Client: The target is an enoyl-CoA hydratase/isomerase family protein from Pseudomonadota: MMDFDNLDVSVEDGICQVTLNRPEKFNAMSLALRKQMTACLQRIAGDTAIRVVVLTGAGRAFCAGGDISEFECSSEELNDLITRVSHQWFRAFANLPQPVIAAVNGPAAGAGCSLALGSDLIYASESAYFTQSFSAIGLAPDQGSAYHLPRRVGLARAKEMCFFADRVSAPQALEWGMINGVFPADALMDAVRGKARALSLKSPQALQMIKRMLNRSFESTLEATLDMEAAAQSFLFSTEGTRQAIGAFLKK

The starting minibinder is: SVEVMEAILEAIEEEEDPGDPEAIDAVLFDHFSAGFFSDDFLDELRRFVRRRRADDDDDDDDDDDDDDDDGFTVEELEAFLEYLRSQ

A model of the two together, with the target as the first chain:
């Protein structure tokens, strides 16, 4: 049972929905929220009953990014905050064994855009948009955006988005291949829950291995990938869930 | 501050549909996420609008307007600007 001031966490049928719950602040990631994210994600990672994570925002925004009050500190204090707090939640997030679906219910900016981009699957409301707002205040992308964004949209679009900090609408993001789908606002969560249910019925070990292999693909060689897939298949073949699924399939 | 609200209202006027609640939210979201105004400023704005709405909603026994996430209107933001000018 997880009880947080700024996160609403619910688990039903192996689906863990994590809702950023500071709607009056556009779900900005305060210091407290970032620490709660770390604690929440670490508990999710260790809970084998949780098969899929759905991430969304309360109210009309997804996430406005980092809490700007943090920028009233020295550069040394900022570096410490980034490395000791912000990277903790992000590493916990990036290393989740479960598939993560971002349900981008509204605008996502800065580290909030980074949170969406770091998810395994991204579905957005038609009215949502993405902003790499860092350049508006003389900063650079953080929380993995410089890693994920060009992998999704190519370097030219990634530079344009980050340099100009303009809104990229959900339909445009879909057209660029940044996200997986767009739905009307009133249909988004039902659509995402349907996809989460479909994933929750698959082998968690298989989904974890798929996630790990694909996340490393750009940094790997063909030969290293072939070695990894042979090891992965041997491991997965030995798992009880895979043996049972193959047995059930063969009886049909 | 007054200058902050003036800039926000100017940006709203530049939207394709300035009266659309989503357009107003987007301007507020963009300015907040870019650090144009503080958490305290946003709290003050929300308290002001909540008080204003409460004064106008005195006869509804089925009062379900305790949701402060309905979004703002241009009228409410203009009223807040006038409030700031009077301080």
């Amino acid at each position: 049972m997880m009880d947080f001031d700024n996160l609403d966490v619910s688990v039903e049928d192996g689906i863990c929905q994590v809702t950023l719950n500071r709607p009056e602040k556009f779900n900005a990631m305060s210091l407290a929220l970032r620490k709660q994210m770390t604690a929440c994600l670490q508990r999710i990672a260790g809970d084998t009953a949780i098969r899929v994570v759905v991430l969304t925002g309360a109210g009309r925004a997804f996430c406005a990014g980092g809490d700007i009050s943090e920028f009233e500190c020295s550069s040394e204090e900022l570096n410490d905050l980034i490395t000791r707090v912000s990277h903790q939640w992000f590493r916990a997030f990036a290393n989740l064994p479960q598939p993560v679906i971002a349900a981008v219910n509204g605008p996502a900016a800065g580290a909030g855009c980074s949170l969406a981009l770091g998810s395994d699957l991204i579905y957005a409301s038609e009215s949502a948009y993405f902003t790499q707002s860092f350049s508006a205040i003389g900063l650079a992308p953080d929380q993995g955006s410089a890693y994920h964004l060009p992998r999704r949209v190519g370097l030219a679009r990634a530079k344009e988005m980050c340099f100009f900090a303009d809104r990229v609408s959900a339909p445009q993001a879909l057209e660029w291949g940044m996200i997986n789908g767009v739905f009307p606002a009133d249909a988004l969560m039902d659509a995402v829950r349907g996809k989460a249910r479909a994933l929750s019925l698959k082998s968690p070990q298989a989904l974890q291995m798929i996630k790990r292999m694909l996340n490393r693909s750009f940094e790997s060689t063909l030969e290293a990938t072939l070695d990894m897939e042979a090891a992965a298949q041997s491991f997965l073949f030995s798992t009880e869930g895979t043996r049972q699924a193959i047995g059930a399939f063969l009886k049909k | 501050s007054v200058e902050v609200m003036e800039a926000i209202l100017e940006a709203i006027e530049e939207e394709e549909d300035p009266g659309d609640p989503e357009a107003i939210d987007a301007v507020l979201f963009d300015h907040f996420s870019a650090g144009f105004f503080s958490d305290d400023f946003l709290d003050e704005l929300r308290r002001f609008v909540r008080r204003r709405r409460a004064d106008d909603d005195d006869d509804d026994d089925d009062d379900d307007d305790d949701d402060d996430d309905d979004g703002f209107t241009v009228e409410e933001l203009e009223a807040f600007l006038e409030y700031l000018r009077s301080q």

Consultant: All structures and binding outcomes here are computed, not measured.

Client: The first trial changes binder Leu28 to Thr and Leu42 to Lys. Leu28 grazes target Phe26, while Leu42 rests on target Lys25 and Phe26. Is predicted binding lost?

Consultant: Yes, it declines sharply, and no reliable pose emerges. Both changes remove greasy surface near Phe26, and Lys42 may also repel Lys25. The starting design remains the current lead.

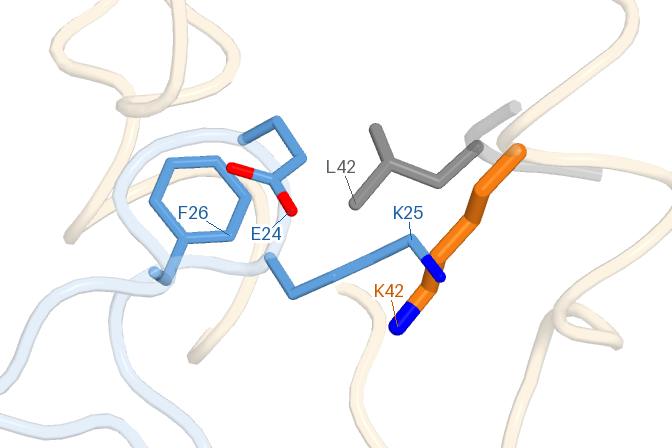
Leu42 to Lys, overlaid on the earlier pose near target Glu24, Lys25 and Phe26, with the old side chain gray, the new orange and the target blue. Dashes in these pictures mark polar contacts in a single prediction; the discussion ignores those that don't recur across predictions.

Client: How do binder Arg46 to Tyr and Gly71 to Arg affect binding? Arg46 lies against target Glu24 and hydrogen-bonds to its backbone; Gly71 skims target Arg60.

Consultant: They boost predicted binding and are both carried forward. Tyr46 keeps the Glu24 contacts and adds a hydrogen bond to Arg60, as does the backbone of binder Asp70. Arg71 hardly engages. The extra bonds may explain the gain, though neither change is isolated.

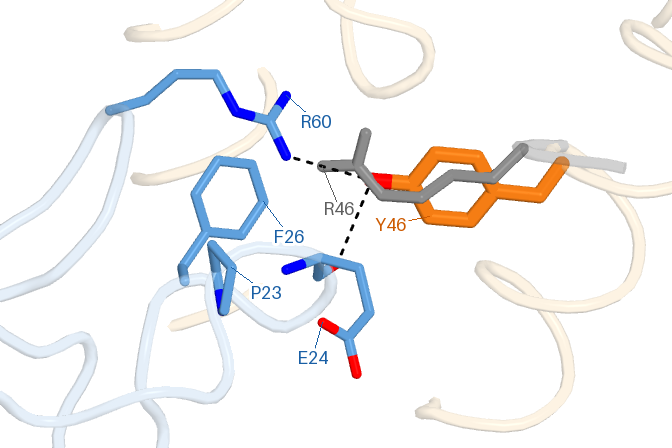
Arg46 to Tyr, with target Pro23, Glu24, Phe26 and Arg60.

Client: Keep, cut or indifferent: binder Asp25 to His and Phe32 to Ser? Asp25 forms a salt bridge with target Arg60; Phe32 covers target Phe26, Ala28 and Ala64.

Consultant: Cut; modelled binding worsens. His25 touches target Phe26, Arg60, Ala61 and Pro107 but loses the salt bridge, and Ser32 reaches only Phe26. Other binder acids pair with Arg60, apparently without offsetting these losses.

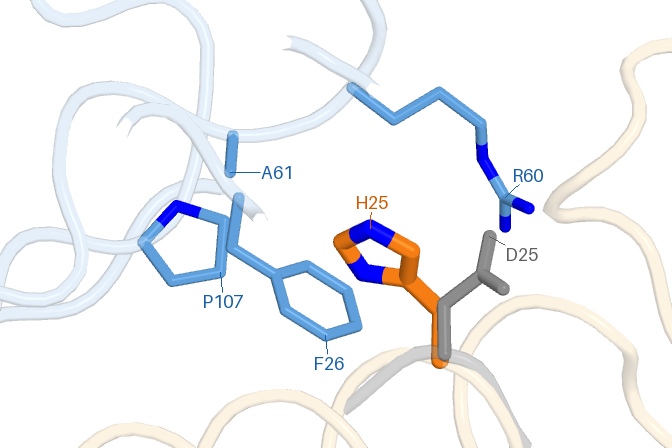
Asp25 to His, with target Phe26, Arg60, Ala61 and Pro107.

Client: True or false: binder Leu28 to Asn and Arg71 to Tyr would favor binding over the current lead. Leu28 sits against target Phe26; Arg71 brushes target Arg60.

Consultant: False; they are predicted to disfavor it strongly, leaving no dependable pose. A polar residue beside Phe26 is the likelier culprit, since position 71 makes so little contact.

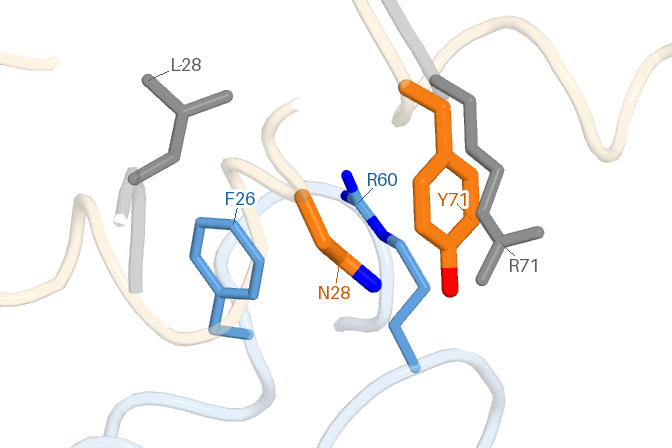
Leu28 to Asn and Arg71 to Tyr, overlaid on the earlier pose near target Phe26 and Arg60.

Client: Is binding lost with binder Tyr46 to Asp and Asp70 to Val? Both old residues touch target Glu24 and hydrogen-bond to target Arg60.

Consultant: No, predicted binding is roughly preserved, and the current lead stays. Asp46 loses steady contact and Val70 only skims Arg60. New hydrogen bonds from binder Asp39, Asp69 and Arg71 may compensate.

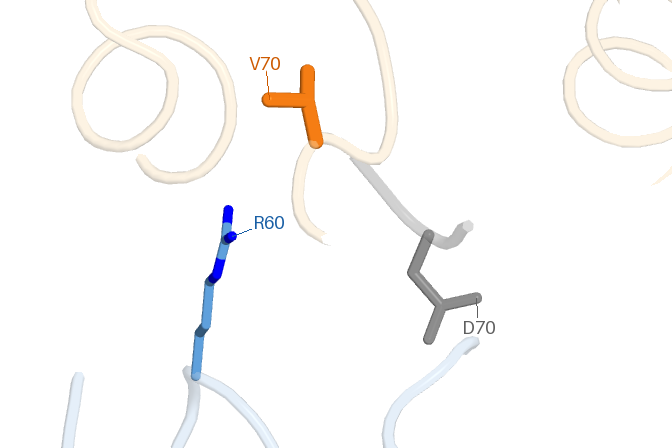
Asp70 to Val near target Arg60, with the old binder overlaid on the new pose.

Client: What do binder Phe29 to Arg and Asp70 to His do? Phe29 nestles among target Phe26, Ala61, Cys63, Ala64, Pro107, Ala108, Ala109 and Tyr129. Asp70 contacts target Glu24 and Arg60.

Consultant: They severely erode predicted binding, with no credible pose. Position 70 has already tolerated Val, so burying a charge in Phe29's largely nonpolar pocket is the likely cause.

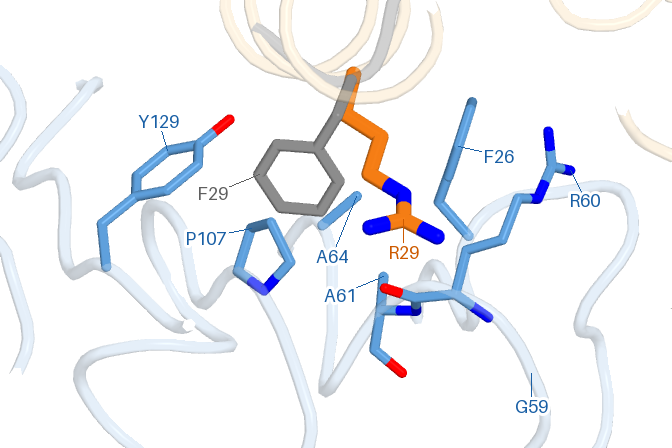
Phe29 to Arg, overlaid on the earlier pose near target Phe26, Ala61, Ala64, Pro107 and Tyr129.

Client: Your call on binder Ala26 to Gln and Val27 to Asn? Ala26 lies against target Tyr129, hydrogen-bonding through its backbone; Val27 grazes target Arg167.

Consultant: Cut; computed binding is far worse and the pose becomes uncertain. Gln may crowd Tyr129, or Asn, a poor helix former, may unsettle the binder's second helix.

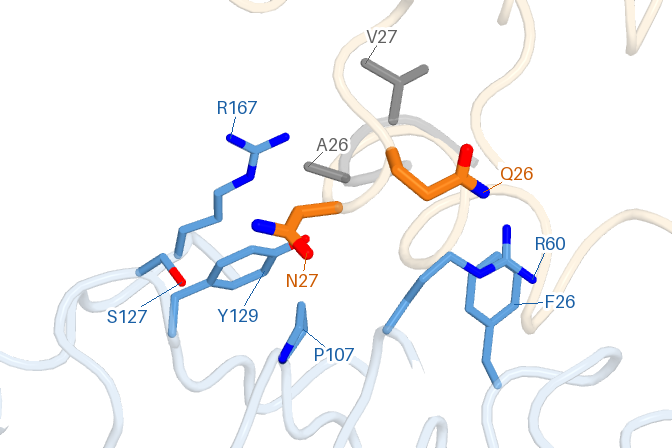
Ala26 to Gln and Val27 to Asn, overlaid on the earlier pose near target Tyr129 and Arg167.

Client: True or false: binder Asp39 to Ser and Asp70 to Met would favor binding. Asp39 pairs with target Lys25 but sits near target Asp67; Asp70 contacts target Glu24 and Arg60.

Consultant: True, by prediction, and this becomes the current lead. Ser39 hydrogen-bonds to Lys25, probably easing the repulsion from Asp67. Met70 keeps the old contacts and also reaches target Pro23, whose nonpolar ring suits it. Either change could be responsible.

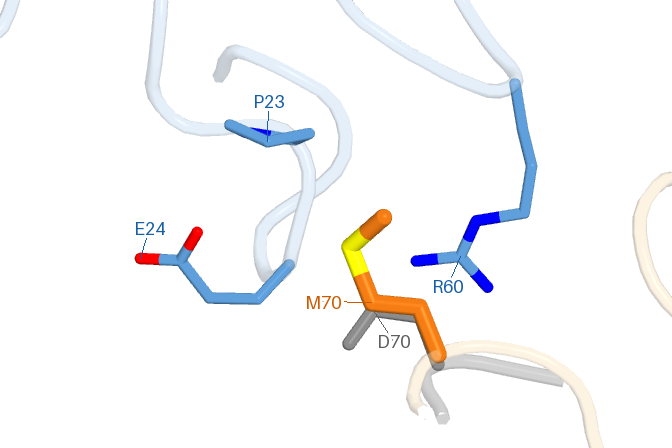
Asp70 to Met, with target Pro23, Glu24 and Arg60.

Client: Is binding lost with binder Glu44 to Leu and Asp67 to Tyr? Neither old residue steadily touches the target.

Consultant: No, it is predicted to hold about level, so neither is adopted. Leu44 makes no lasting contact, and Tyr67 meets target Gly59, seemingly too peripheral a contact to matter.

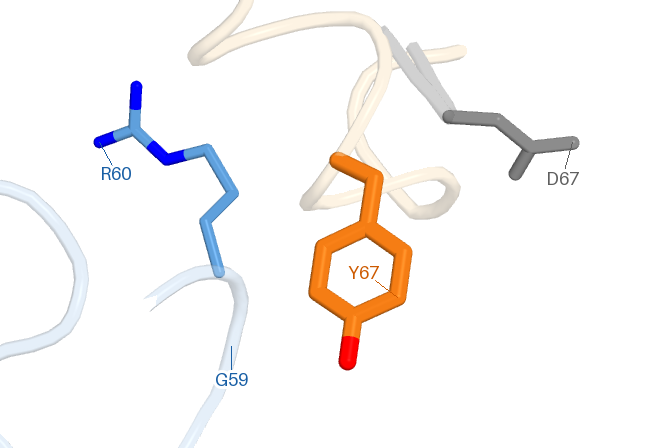
Asp67 to Tyr near target Gly59 and Arg60, with the old binder overlaid on the new pose.

Client: How does binding respond to binder Ser33 to Ala with Glu44 to Leu? Ser33 rests on target Ala64; Glu44 has no steady partner.

Consultant: Modelled binding stays much as it is, and so does the current lead. Ala33 still meets Ala64, suggesting the hydroxyl is dispensable, and Leu44 again adds no contact.

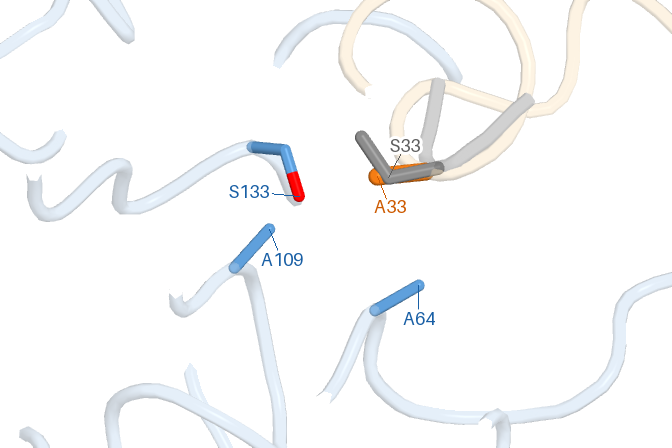
Ser33 to Ala, with target Ala64, Ala109 and Ser133.

Client: Keep, cut or indifferent: binder Ala26 to Met and Asp68 to Ala? Ala26 sits against target Tyr129; Asp68 has no regular contact.

Consultant: Cut; expected binding worsens. Met26 retains Tyr129 and reaches target Arg167. Ala68 touches target Pro23, but binder Met70 leaves Pro23 and Glu24, and binder Arg71 nears the like-charged target Arg60. That loop shift, or bulk at 26, could be the cost.

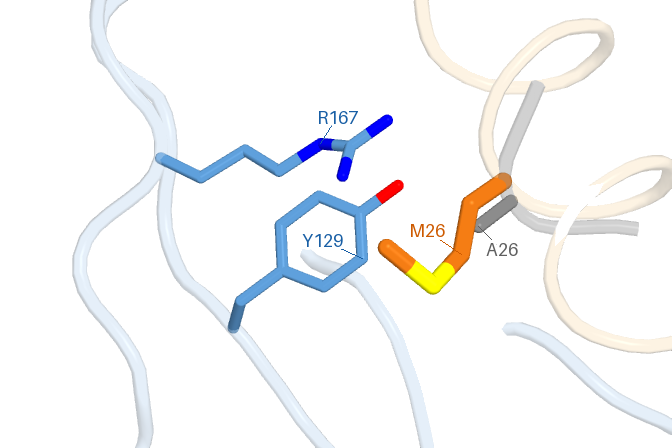
Ala26 to Met, with target Tyr129 and Arg167.

Client: True or false: binder Ala34 to Gln and Tyr46 to Val would favor binding. Ala34 skims target Ala136 and Ile137; Tyr46 links target Glu24 and Arg60.

Consultant: False; the prediction is weaker binding. Gln34 rests on Ala136, Val46 has no steady contact, and binder Leu28 slips off target Phe26. Losing Tyr46 was tolerated earlier, so its missing contacts may not be the whole explanation.

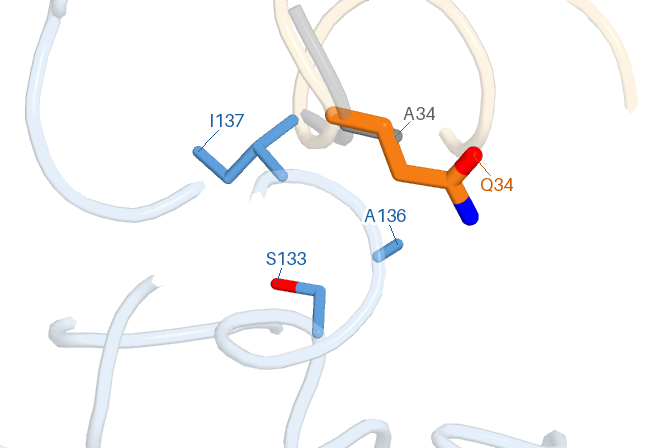
Ala34 to Gln, with target Ser133, Ala136 and Ile137.

Client: Is binding lost with binder Asp25 to Asn and Phe29 to His? Asp25 pairs with target Arg60; Phe29 fills the pocket around target Pro107.

Consultant: Yes, predicted binding falls steeply, without a trustworthy pose. Asn cannot form the salt bridge, and His is probably too small and polar for the pocket.

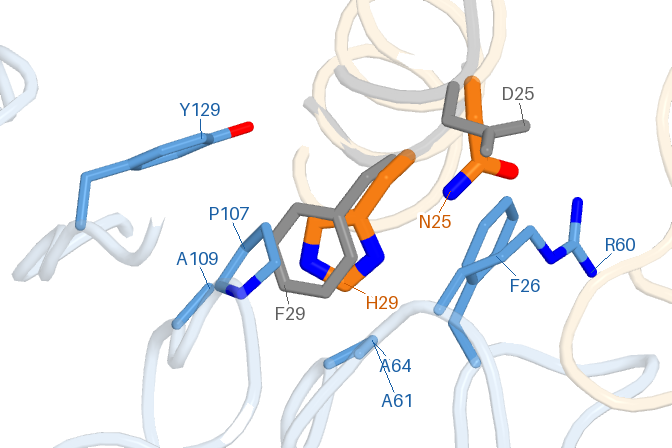
Asp25 to Asn and Phe29 to His, overlaid on the earlier pose near target Phe26, Arg60, Pro107 and Tyr129.

Client: What is the effect of binder Leu28 to Ala and Phe32 to Leu? Both old residues press on target Phe26, and Phe32 also covers target Ala28 and Ala64.

Consultant: They greatly erode computed binding. Both new residues still touch Phe26, but Leu32 misses the two alanines. Shrinking both side chains probably leaves this patch underfilled.

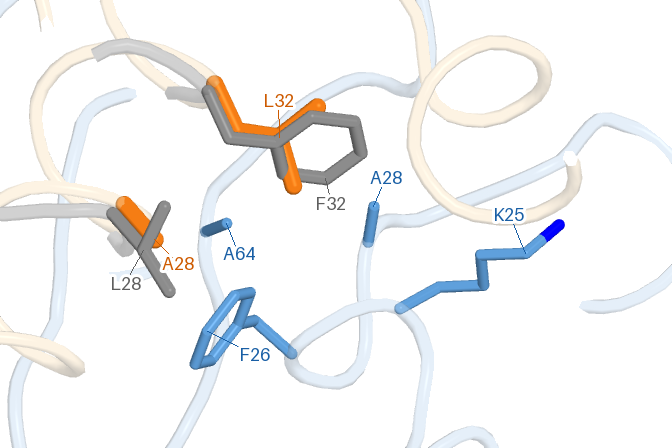
Leu28 to Ala and Phe32 to Leu, with target Lys25, Phe26, Ala28 and Ala64.

Client: Your call on binder Phe32 to Leu with Met70 to Asp? Phe32 spans target Phe26, Ala28 and Ala64; Met70 contacts target Pro23, Glu24 and Arg60.

Consultant: Cut; predicted binding worsens. Leu32 loses Ala28 and Asp70 loses Pro23, both thinning the nonpolar contact. The drop is milder than in the previous trial, hinting that binder Leu28 matters.

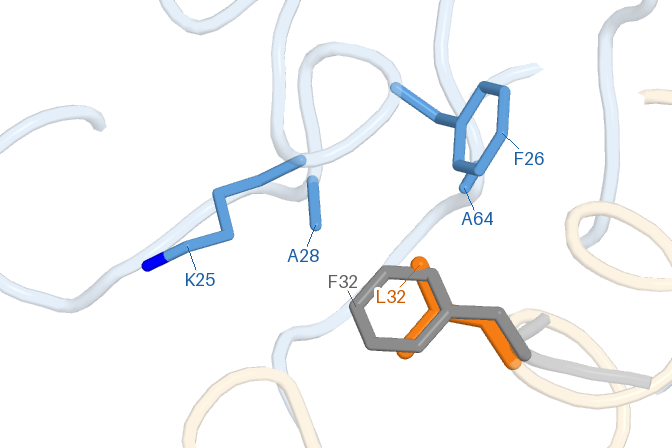
Phe32 to Leu, with target Lys25, Phe26, Ala28 and Ala64.

Client: True or false: binder Phe29 to Met and Asp43 to Gln would favor binding. Phe29 occupies its pocket; Asp43 forms a salt bridge with target Lys25.

Consultant: False; they heavily disfavor it in the predictions, and no convincing pose remains. Flexible Met may be unable to replace a flat ring, though the missing charge at 43 could contribute.

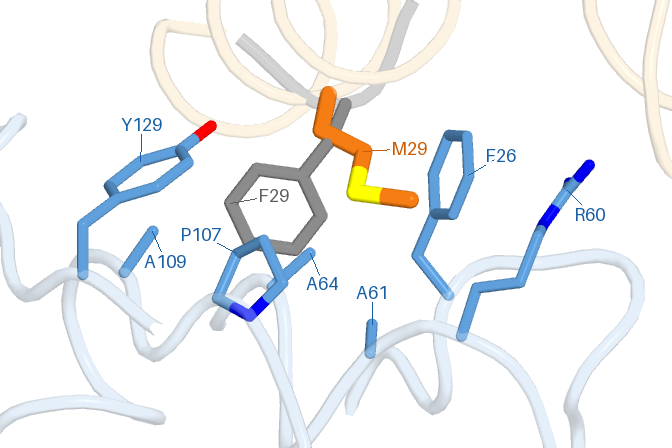
Phe29 to Met, overlaid on the earlier pose near target Phe26, Ala61, Ala64, Pro107 and Tyr129.

Client: Is binding lost with binder Arg51 to Gln and Asp57 to Gly? Neither old residue has a steady target contact.

Consultant: No, modelled binding is essentially preserved, presumably because both positions stay off the interface. The current lead stands.

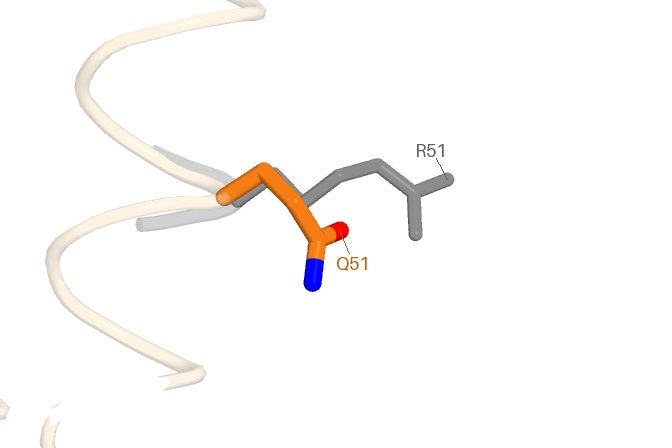
Arg51 to Gln, with no target residue close enough to draw.

Client: Which design is best overall?

Consultant: The one carrying Asp39 to Ser, Arg46 to Tyr, Asp70 to Met and Gly71 to Arg. It is predicted to bind far better than the start, with a confidently modelled interface: SVEVMEAILEAIEEEEDPGDPEAIDAVLFDHFSAGFFSSDFLDELYRFVRRRRADDDDDDDDDDDDDDDMRFTVEELEAFLEYLRSQ

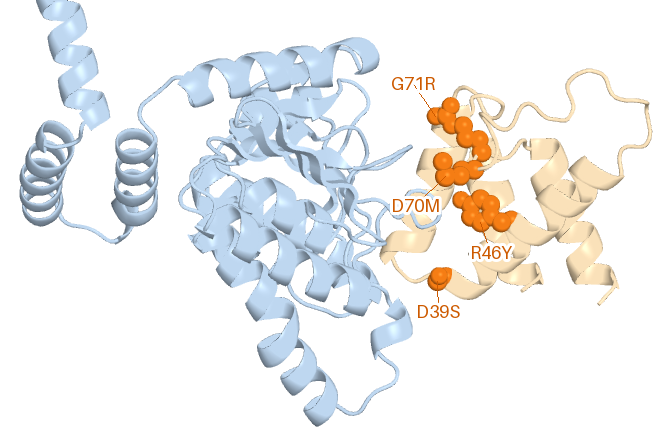
The final complex, with the target pale blue, the binder pale orange and the changed side chains as orange spheres.

Client: What does this target want from a binder?

Consultant: The predictions favor a nonpolar core, with binder Phe29 in the pocket around target Pro107 and binder Leu28, Phe32 and Leu42 around target Phe26. They also favor small residues at binder 26, against target Tyr129, and at 33, against target Ala64.

At the rim, the best design pairs binder Asp25, Asp30 and Asp43 with target Arg60, Arg167 and Lys25 respectively, though Asp30 is never varied. It also has neutral Ser39 near target Asp67, Tyr46 linking target Glu24 and Arg60, and Met70 on target Pro23. Since changes come in pairs, individual credit is an inference.

The predictions argue against replacing Phe29, enlarging Ala26, or putting smaller, polar or charged side chains around target Phe26.